# Substitutions in a minibinder against a Bacillaceae four helix bundle protein

A phenylalanine sits on a loop at one end of this binding site, between a glutamine and a tyrosine. From there a largely nonpolar helical surface runs to a tryptophan at the other end. The target is a four helix bundle protein from Bacillaceae, possibly one domain of a longer chain, and the binder is a helical miniprotein of 68 residues.

Target sequence: MQNKRLYLPDYHNLIVYQKAMDLVDLIKLLKVKLPSKEEQRLWKLVTSIPVRIAYGNSQFYENQKDYSLKMALNSARKVNELLLSISNERAIDQRIFQDLTGITIEICKILSRMINRETK

Starting binder sequence: MTSFTESVRRFLALYAVKERFKKKFENSNDPLLKEVLKDVQDMLDEELDKFKSKNPKIKKLVKEMKKE

Here is the predicted structure of the unmutated complex.
């Protein structure tokens, strides 16, 4: 008999991590000429999301987990802002843009729910 | 108190993330993506080192994993 709730993996943590890794893959499909610093910032923000989720999941204390998840949420919001800025200034494939913003918004929603549920 | 088994599980989960990022970028010729990978690897290594410094048995496990 499995132990209830105390020992089950956090389903939302797994789902949001997978979506964050999918975002990393989708960013590779964004074929837009960007200034070097802006492209570097985009990649650093995007890769920080799954890293912060994984880092938070490795923490023994809930406040350290919450902090890391809040950092991941902040990065996801900044990715969305940067994607909107790019779409306003550059011609980009609308399907790629919609896929990128869609998955980024989903990540924000899941992270927000995870943070609120833990803080109550 | 956190048990040794739970510490090992969390270490291995984080180590798996490190390896997954390495595989996503290891065949890239783009210098920017190589820099991104290095930054990600450094961040994960910093946290993995905390596990190794706090638990000698994890340090031994890492040696066994590198031995292949």
């Amino acid at each position: 008999m499995q132990n209830k709730r105390l020992y089950l993996p956090d389903y939302h943590n797994l789902i949001v991590y997978q979506k964050a890794m999918d975002l990393v893959d989708l960013i590779k499909l964004l074929k837009v000429k960007l200034p070097s610093k802006e492209e570097q910032r985009l990649w650093k923000l995007v890769t920080s999301i799954p890293v912060r989720i994984a880092y938070g999941n490795s923490q023994f204390y809930e406040n350290q987990k919450d902090y890391s998840l809040k950092m991941a949420l902040n990065s996801a919001r900044k990715v969305n802002e940067l994607l909107l800025s790019i779409s306003n200034e550059r011609a980009i494939d609308q399907r790629i843009f919609q896929d990128l913003t869609g998955i980024t918004i989903e990540i924000c929603k899941i992270l927000s729910r995870m943070i609120n549920r833990e803080t109550k | 108190m956190t048990s040794f088994t739970e510490s090992v599980r969390r270490f291995l989960a984080l180590y798996a993330v490190k390896e997954r990022f390495k595989k996503k970028f290891e065949n890239s010729n783009d210098p920017l993506l190589k820099e991104v990978l290095k930054d990600v690897q450094d961040m994960l290594d910093e946290e993995l080192d905390k596990f190794k410094s706090k638990n000698p048995k994890i340090k031994k496990l890492v040696k066994e994993m590198k031995k292949e």

Every structure and every effect on binding described here is predicted by computation, not measured.

In the starting model, the binder's first two helices lie along the site. Binder R10 and F51 rest against target S58 and the loop phenylalanine, F60. In the middle, binder F21 meets target M21, T47, P50 and V51, while binder F25, L33 and V36 gather around target W43. Each variant is compared with the reference, meaning the best design so far. Substitutions are always in the binder.

## R10->M

Predicted binding is weaker with R10->M. In the reference, this first-helix arginine lies against target S58 and F60 and hydrogen bonds to the backbone of Q59. With methionine, the model finds no reliable placement for the binder. Methionine keeps a long, flexible chain but has no side-chain hydrogen bond donor, which suggests that this spot beside the target loop needs a polar partner. The starting design remains the reference.

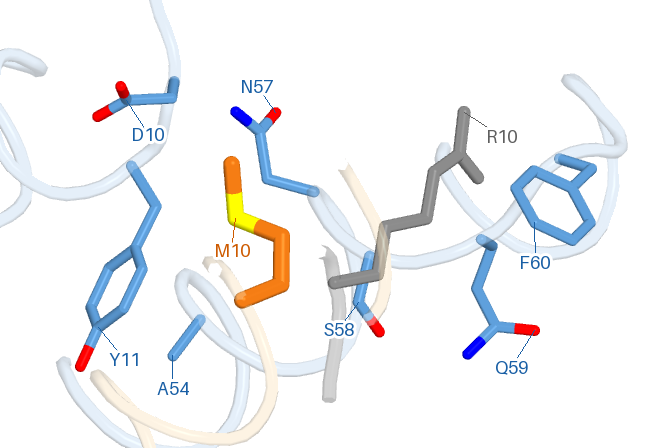
R10->M near target S58, Q59 and F60, with the old side chain in gray, the new one in orange and target residues in blue. Here and below, any dashes link polar atoms that lie close in one sampled model; the description keeps to bonds found in a majority of the models.

## M43->K and E47->D

This pair underperforms in silico and is dropped. Both positions are on the second helix, where binder M43 touches target V51, and binder E47 rests on target Y55 and hydrogen bonds to Y55 and Q59. Lysine would bring a charge to a nonpolar contact, and aspartate, one carbon shorter than glutamate, might not reach the same partners. Either could be responsible, and the variant's pose is too uncertain to tell.

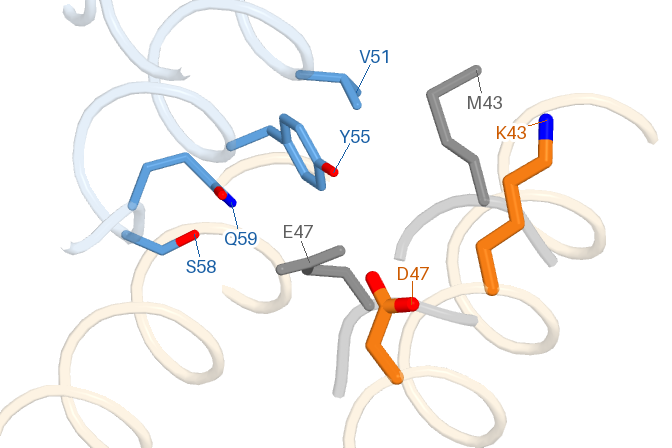
M43->K and E47->D laid onto the earlier design's pose, near target V51, Y55, S58 and Q59.

## L14->K and L44->A

With L14->K and L44->A, the binder is less likely to bind, by the model. Binder L14, on the first helix, covers target A54, and binder L44, on the second, touches target V51. The variant has no dependable pose. Adding a charge at one leucine and trimming the other to a methyl group plausibly erodes the nonpolar middle of the interface, though their effects cannot be separated. Both leucines stay.

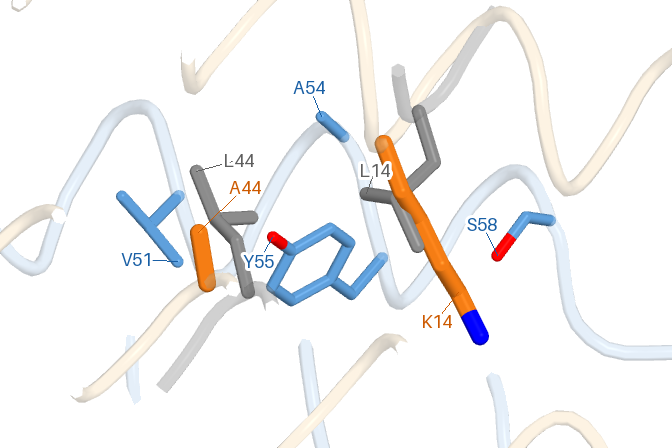
L14->K and L44->A beside target V51, A54, Y55 and S58.

## R10->T

R10->T makes the modelled interaction much stronger. Where arginine lay against target S58 and F60 and bonded to the Q59 backbone, threonine nestles against target Y55 and hydrogen bonds to S58 and Q59.

The whole binder shifts. Binder E6 now touches target F60 and bonds to its backbone, and binder R9 bonds to the backbone of target N57. In exchange, binder L14 and V17 leave target A54, and binder V40 leaves target T47. Taken with the methionine result, this suggests that position 10 benefits from hydrogen bonding, and that a short side chain lets the helix sit better against the loop. This variant becomes the reference.

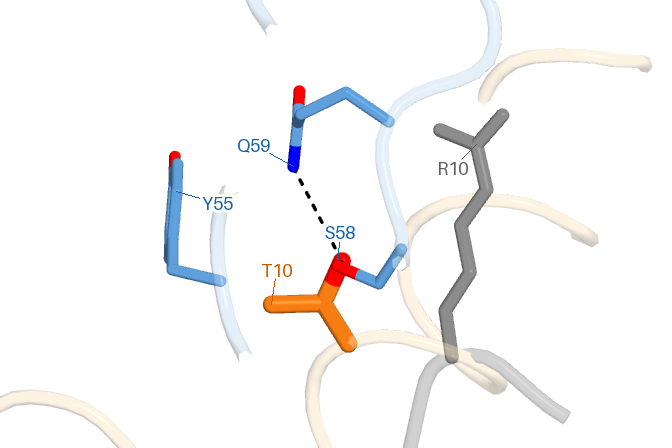
R10->T with target Y55, S58 and Q59, the old binder laid onto the new pose.

## E6->K and A13->Q

Predicted affinity is far lower for E6->K with A13->Q. Binder E6 touches target Q59 and F60 and bonds to the F60 backbone, whereas lysine keeps only the side-on contact with F60. Binder A13 just grazes target A54, and the larger glutamine reaches a hydrogen bond with target N57.

Although binder T10 gains packing against target S58, binder R9 loses its bond to the N57 backbone and its contacts with S58 and F60. Glutamine may be displacing R9 from N57, but neither substitution is tested alone. The reference is unchanged.

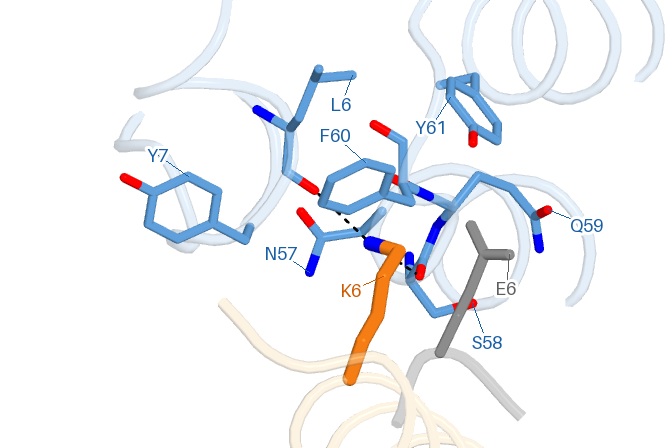
E6->K near target Q59, F60 and Y61.

## R9->Y and L33->W

The design carrying R9->Y and L33->W underperforms badly in silico and is set aside. In the reference, binder R9 bonds to the target N57 backbone and lies along S58 and F60. At the other end of the site, binder L33 touches target W43. The model cannot settle on a pose for the variant. Tyrosine may be unable to reproduce arginine's flexible reach to the backbone, or the new tryptophan may crowd the target's own.

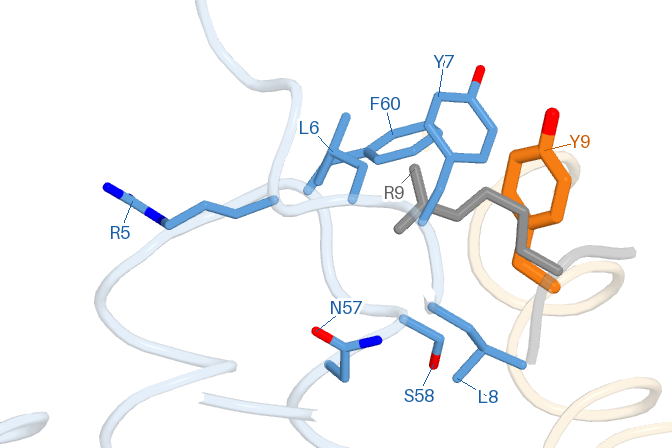
R9->Y near target N57, S58 and F60.

## R9->F and V17->W

R9->F together with V17->W leaves predicted binding much weaker. Phenylalanine has no side-chain group to replace the bond from binder R9 to target N57. Binder V17, midway along the first helix, fits against target Y17 and M21, where tryptophan would need considerably more room. With no trustworthy pose, both the lost bond and the crowding remain conjectures. Neither substitution is kept.

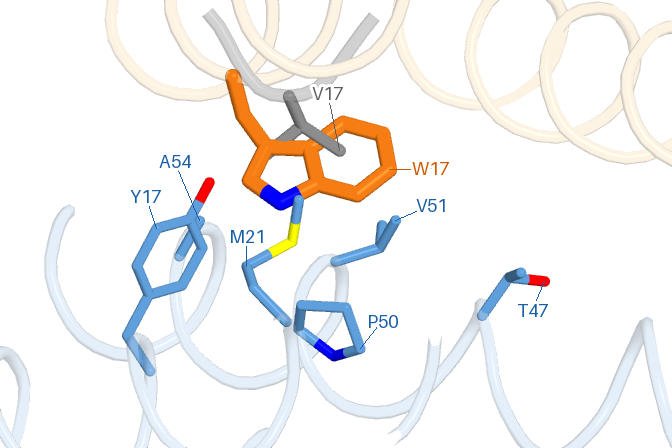
V17->W near target Y17, M21, P50 and V51.

## F21->Y and L32->M

The modelled interaction gets weaker with F21->Y and L32->M. Binder F21 sits among target M21, T47, P50 and V51. Tyrosine gives up V51, picks up V24 and hydrogen bonds to the T47 backbone. At binder position 32, methionine keeps leucine's contacts with target E39 and Q40 and adds W43.

These new contacts do not explain the decline. One possibility is that placing a hydroxyl in a mostly nonpolar pocket costs more than its hydrogen bond returns. The reference keeps F21 and L32.

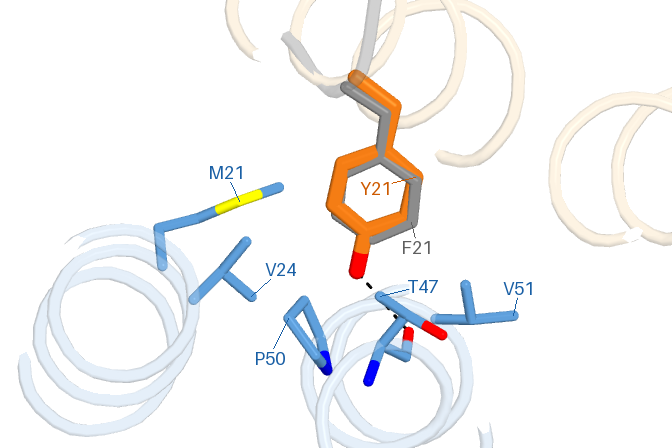
F21->Y among target M21, V24, T47, P50 and V51.

## V36->A and V40->P

For V36->A with V40->P, predicted affinity is lower. On the second helix, binder V36 touches target T47 and binder V40 brushes target V51. Neither replacement holds a lasting contact, although binder A13 gains one with target A54. Alanine probably falls short of the target surface, and proline, which lacks a backbone NH, may distort the helix. Both valines are retained.

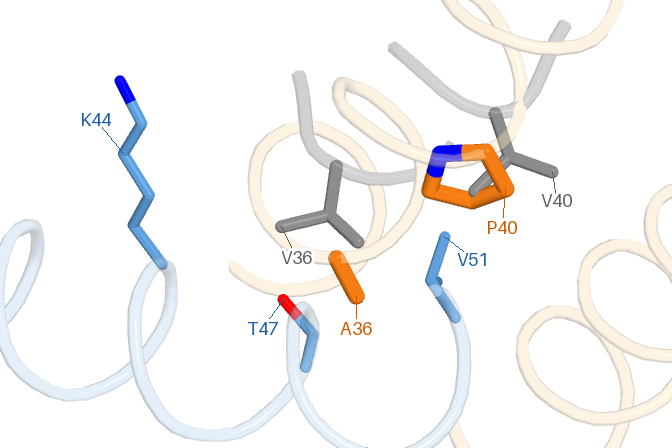
V36->A and V40->P near target K44, T47 and V51.

## V17->P

V17->P alone makes the binder far less likely to bind, by the model. Valine rests against target Y17 and M21, while the proline variant cannot be placed with confidence. The two residues are similar in size, so the likely problem is the backbone: proline interrupts hydrogen bonding in the middle of a helix that carries much of the interface. V17 stays.

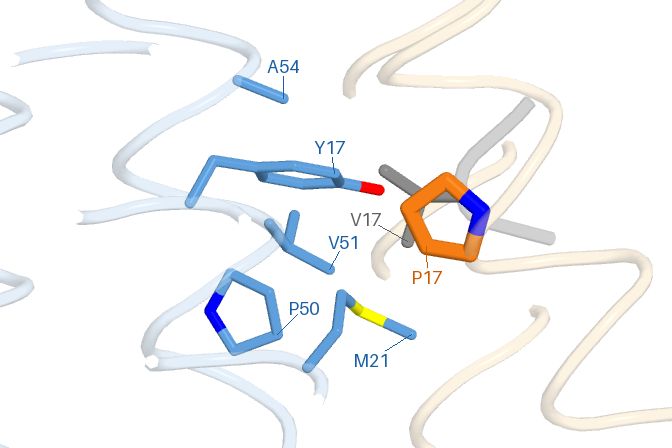
V17->P near target Y17, M21, V51 and A54.

## R9->S and K50->Y

Predicted binding falls sharply with R9->S and K50->Y, and the pair is discarded. Serine is polar but probably too short to replace binder R9 against target N57, S58 and F60. Binder K50, on the second helix, makes only a glancing contact with target Y55. No reliable pose emerges to show what tyrosine does there.

Aromatic and small replacements for R9 have now all accompanied large predicted losses. That points toward the arginine, although each came with a second substitution.

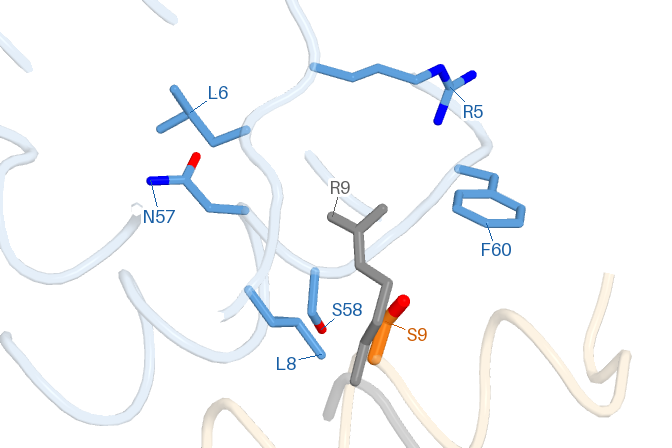
R9->S near target N57, S58 and F60.

## V8->K and E35->M

V8->K with E35->M outperforms the reference in silico. Binder position 8 has no steady target contact as either valine or lysine. Binder E35 hydrogen bonds to target Q40 and forms a salt bridge with target K44, while methionine merely skims Q40.

Elsewhere, binder V17 gains target V51 and binder V40 regains target T47. Better nonpolar packing may outweigh the lost polar contacts, since exposed salt bridges often contribute little, but neither substitution can be credited individually. Both pass into the new reference.

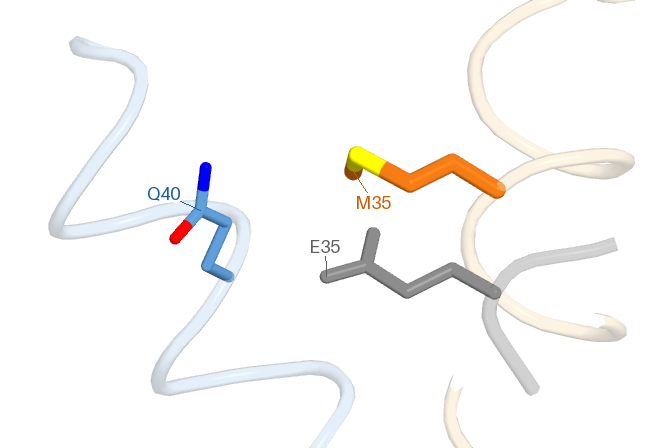
E35->M beside target Q40, with the old binder laid onto the new pose.

## A13->P and A16->L

The modelled interaction becomes much weaker with A13->P and A16->L. Binder A13 now rests on target Y11, whereas proline only grazes target A54 and S58. Binder A16 lightly touches target H12, and leucine makes no lasting contact.

Further along the helix, binder R6's predecessor at this stage, E6, loses target F60, and binder R9 loses its bonds to the backbone of target N57 and S58. A proline-induced distortion could explain this release of the loop, though leucine may contribute. Both alanines remain.

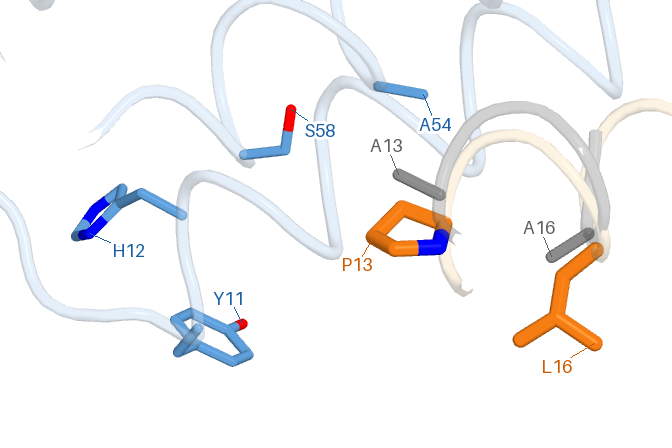
A13->P and A16->L near target Y11, H12, A54 and S58.

## F4->Y and E6->R

Predicted affinity is higher with F4->Y and E6->R. Binder position 4 makes no steady target contact before or after. At position 6, glutamate touches target F60, while arginine reaches both F60 and Y61.

Arginine's flat, charged end suits aromatic rings, making it the more plausible contributor, though it is not isolated. The earlier decline with E6->K and A13->Q is therefore unlikely to reflect positive charge alone. This variant becomes the reference.

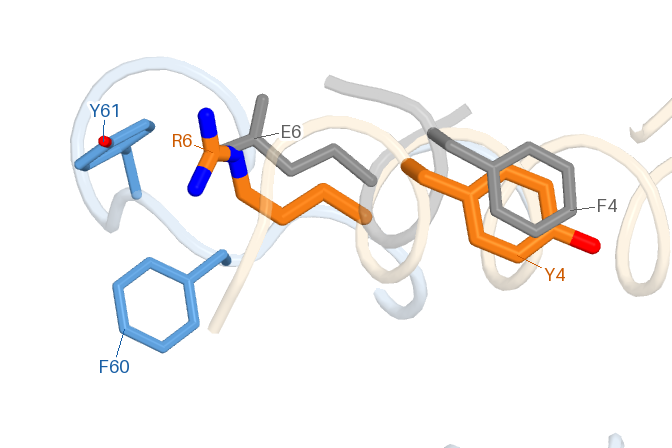
F4->Y and E6->R with target F60 and Y61.

## R20->Q and L33->Y

R20->Q with L33->Y leaves predicted binding about the same. Binder R20 hydrogen bonds to target Q18 and lies on target M21. Glutamine keeps M21 but turns to target Y17, both touching it and bonding to it. Binder Y33 meets target K28 and W43, just as leucine does.

One hydrogen bond appears to stand in for another, although opposing effects could be cancelling. Position 33 evidently can hold an aromatic ring of this size. The reference stands.

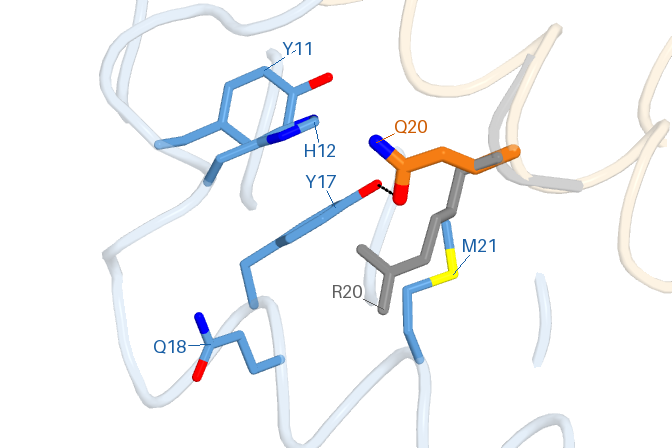
R20->Q near target Y17, Q18 and M21.

## D30->M and K66->L

With D30->M and K66->L, predicted binding is weaker. Position 30 lies in a binder loop and position 66 on its third helix, and neither holds a steady target contact in either design.

Indirectly, binder A13 loses its packing and backbone hydrogen bond with target Y11, and binder F21 trades target V24 for V51. Binder M35 and V36 gain target W43 and T47, respectively. These mixed changes offer no clear explanation, and the substitutions are not kept.

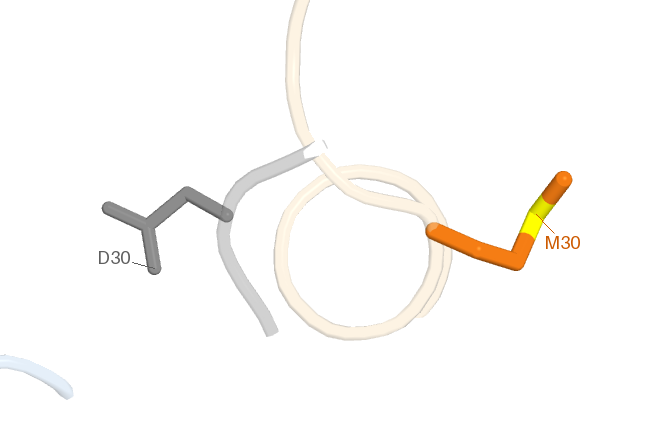
D30->M with the old binder laid onto the new pose and no target residue close enough to draw.

## The resulting design

The best design carries F4->Y, E6->R, V8->K, R10->T and E35->M. It far outperforms the starting binder in silico, and its interface is modelled with confidence.

Final binder sequence: MTSYTRSKRTFLALYAVKERFKKKFENSNDPLLKMVLKDVQDMLDEELDKFKSKNPKIKKLVKEMKKE

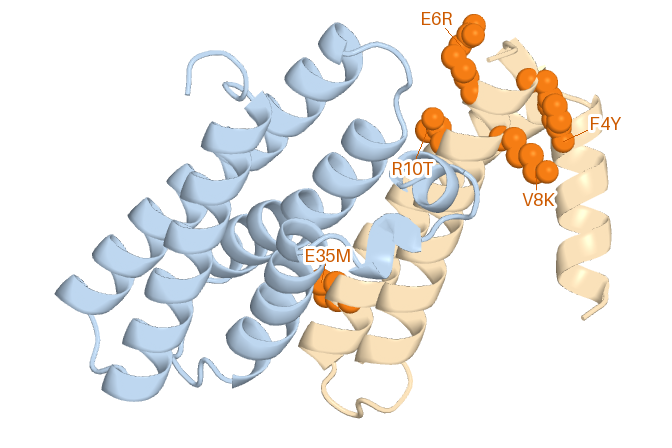
The whole final complex, with the target in pale blue, the binder in pale orange and side chains that differ from the start as orange spheres.

## What this target wants from a binder

At the target loop, the predictions favor a short hydrogen-bonding residue at binder position 10. Threonine there, bonding to target S58 and Q59, is the only substitution to bring a gain by itself. With less direct evidence, they favor arginine at position 9 to reach the backbone of target N57 and S58, and at position 6 to lie against target F60 and Y61.

Across the middle, they favor nonpolar side chains: a small A13 against target Y11, L14 against target Y55, V17 against target Y11, Y17 and V51, and F21 against target M21, V24, T47 and P50. Binder V40, M43 and L44 cover target T47 and V51, while binder F25, L33 and V36 surround target W43. At the edge, position 20 accepts arginine or glutamine, and position 33 leucine or tyrosine. Binder K24 keeps its salt bridge to target D25, though no variant tests it.

The predictions argue against proline in the contacting helices and methionine at position 10. From paired substitutions, they also caution against replacing R9, enlarging A13 or V17, and shrinking or charging the nonpolar side chains that face the target. An added hydrogen bond does not by itself ensure stronger predicted binding.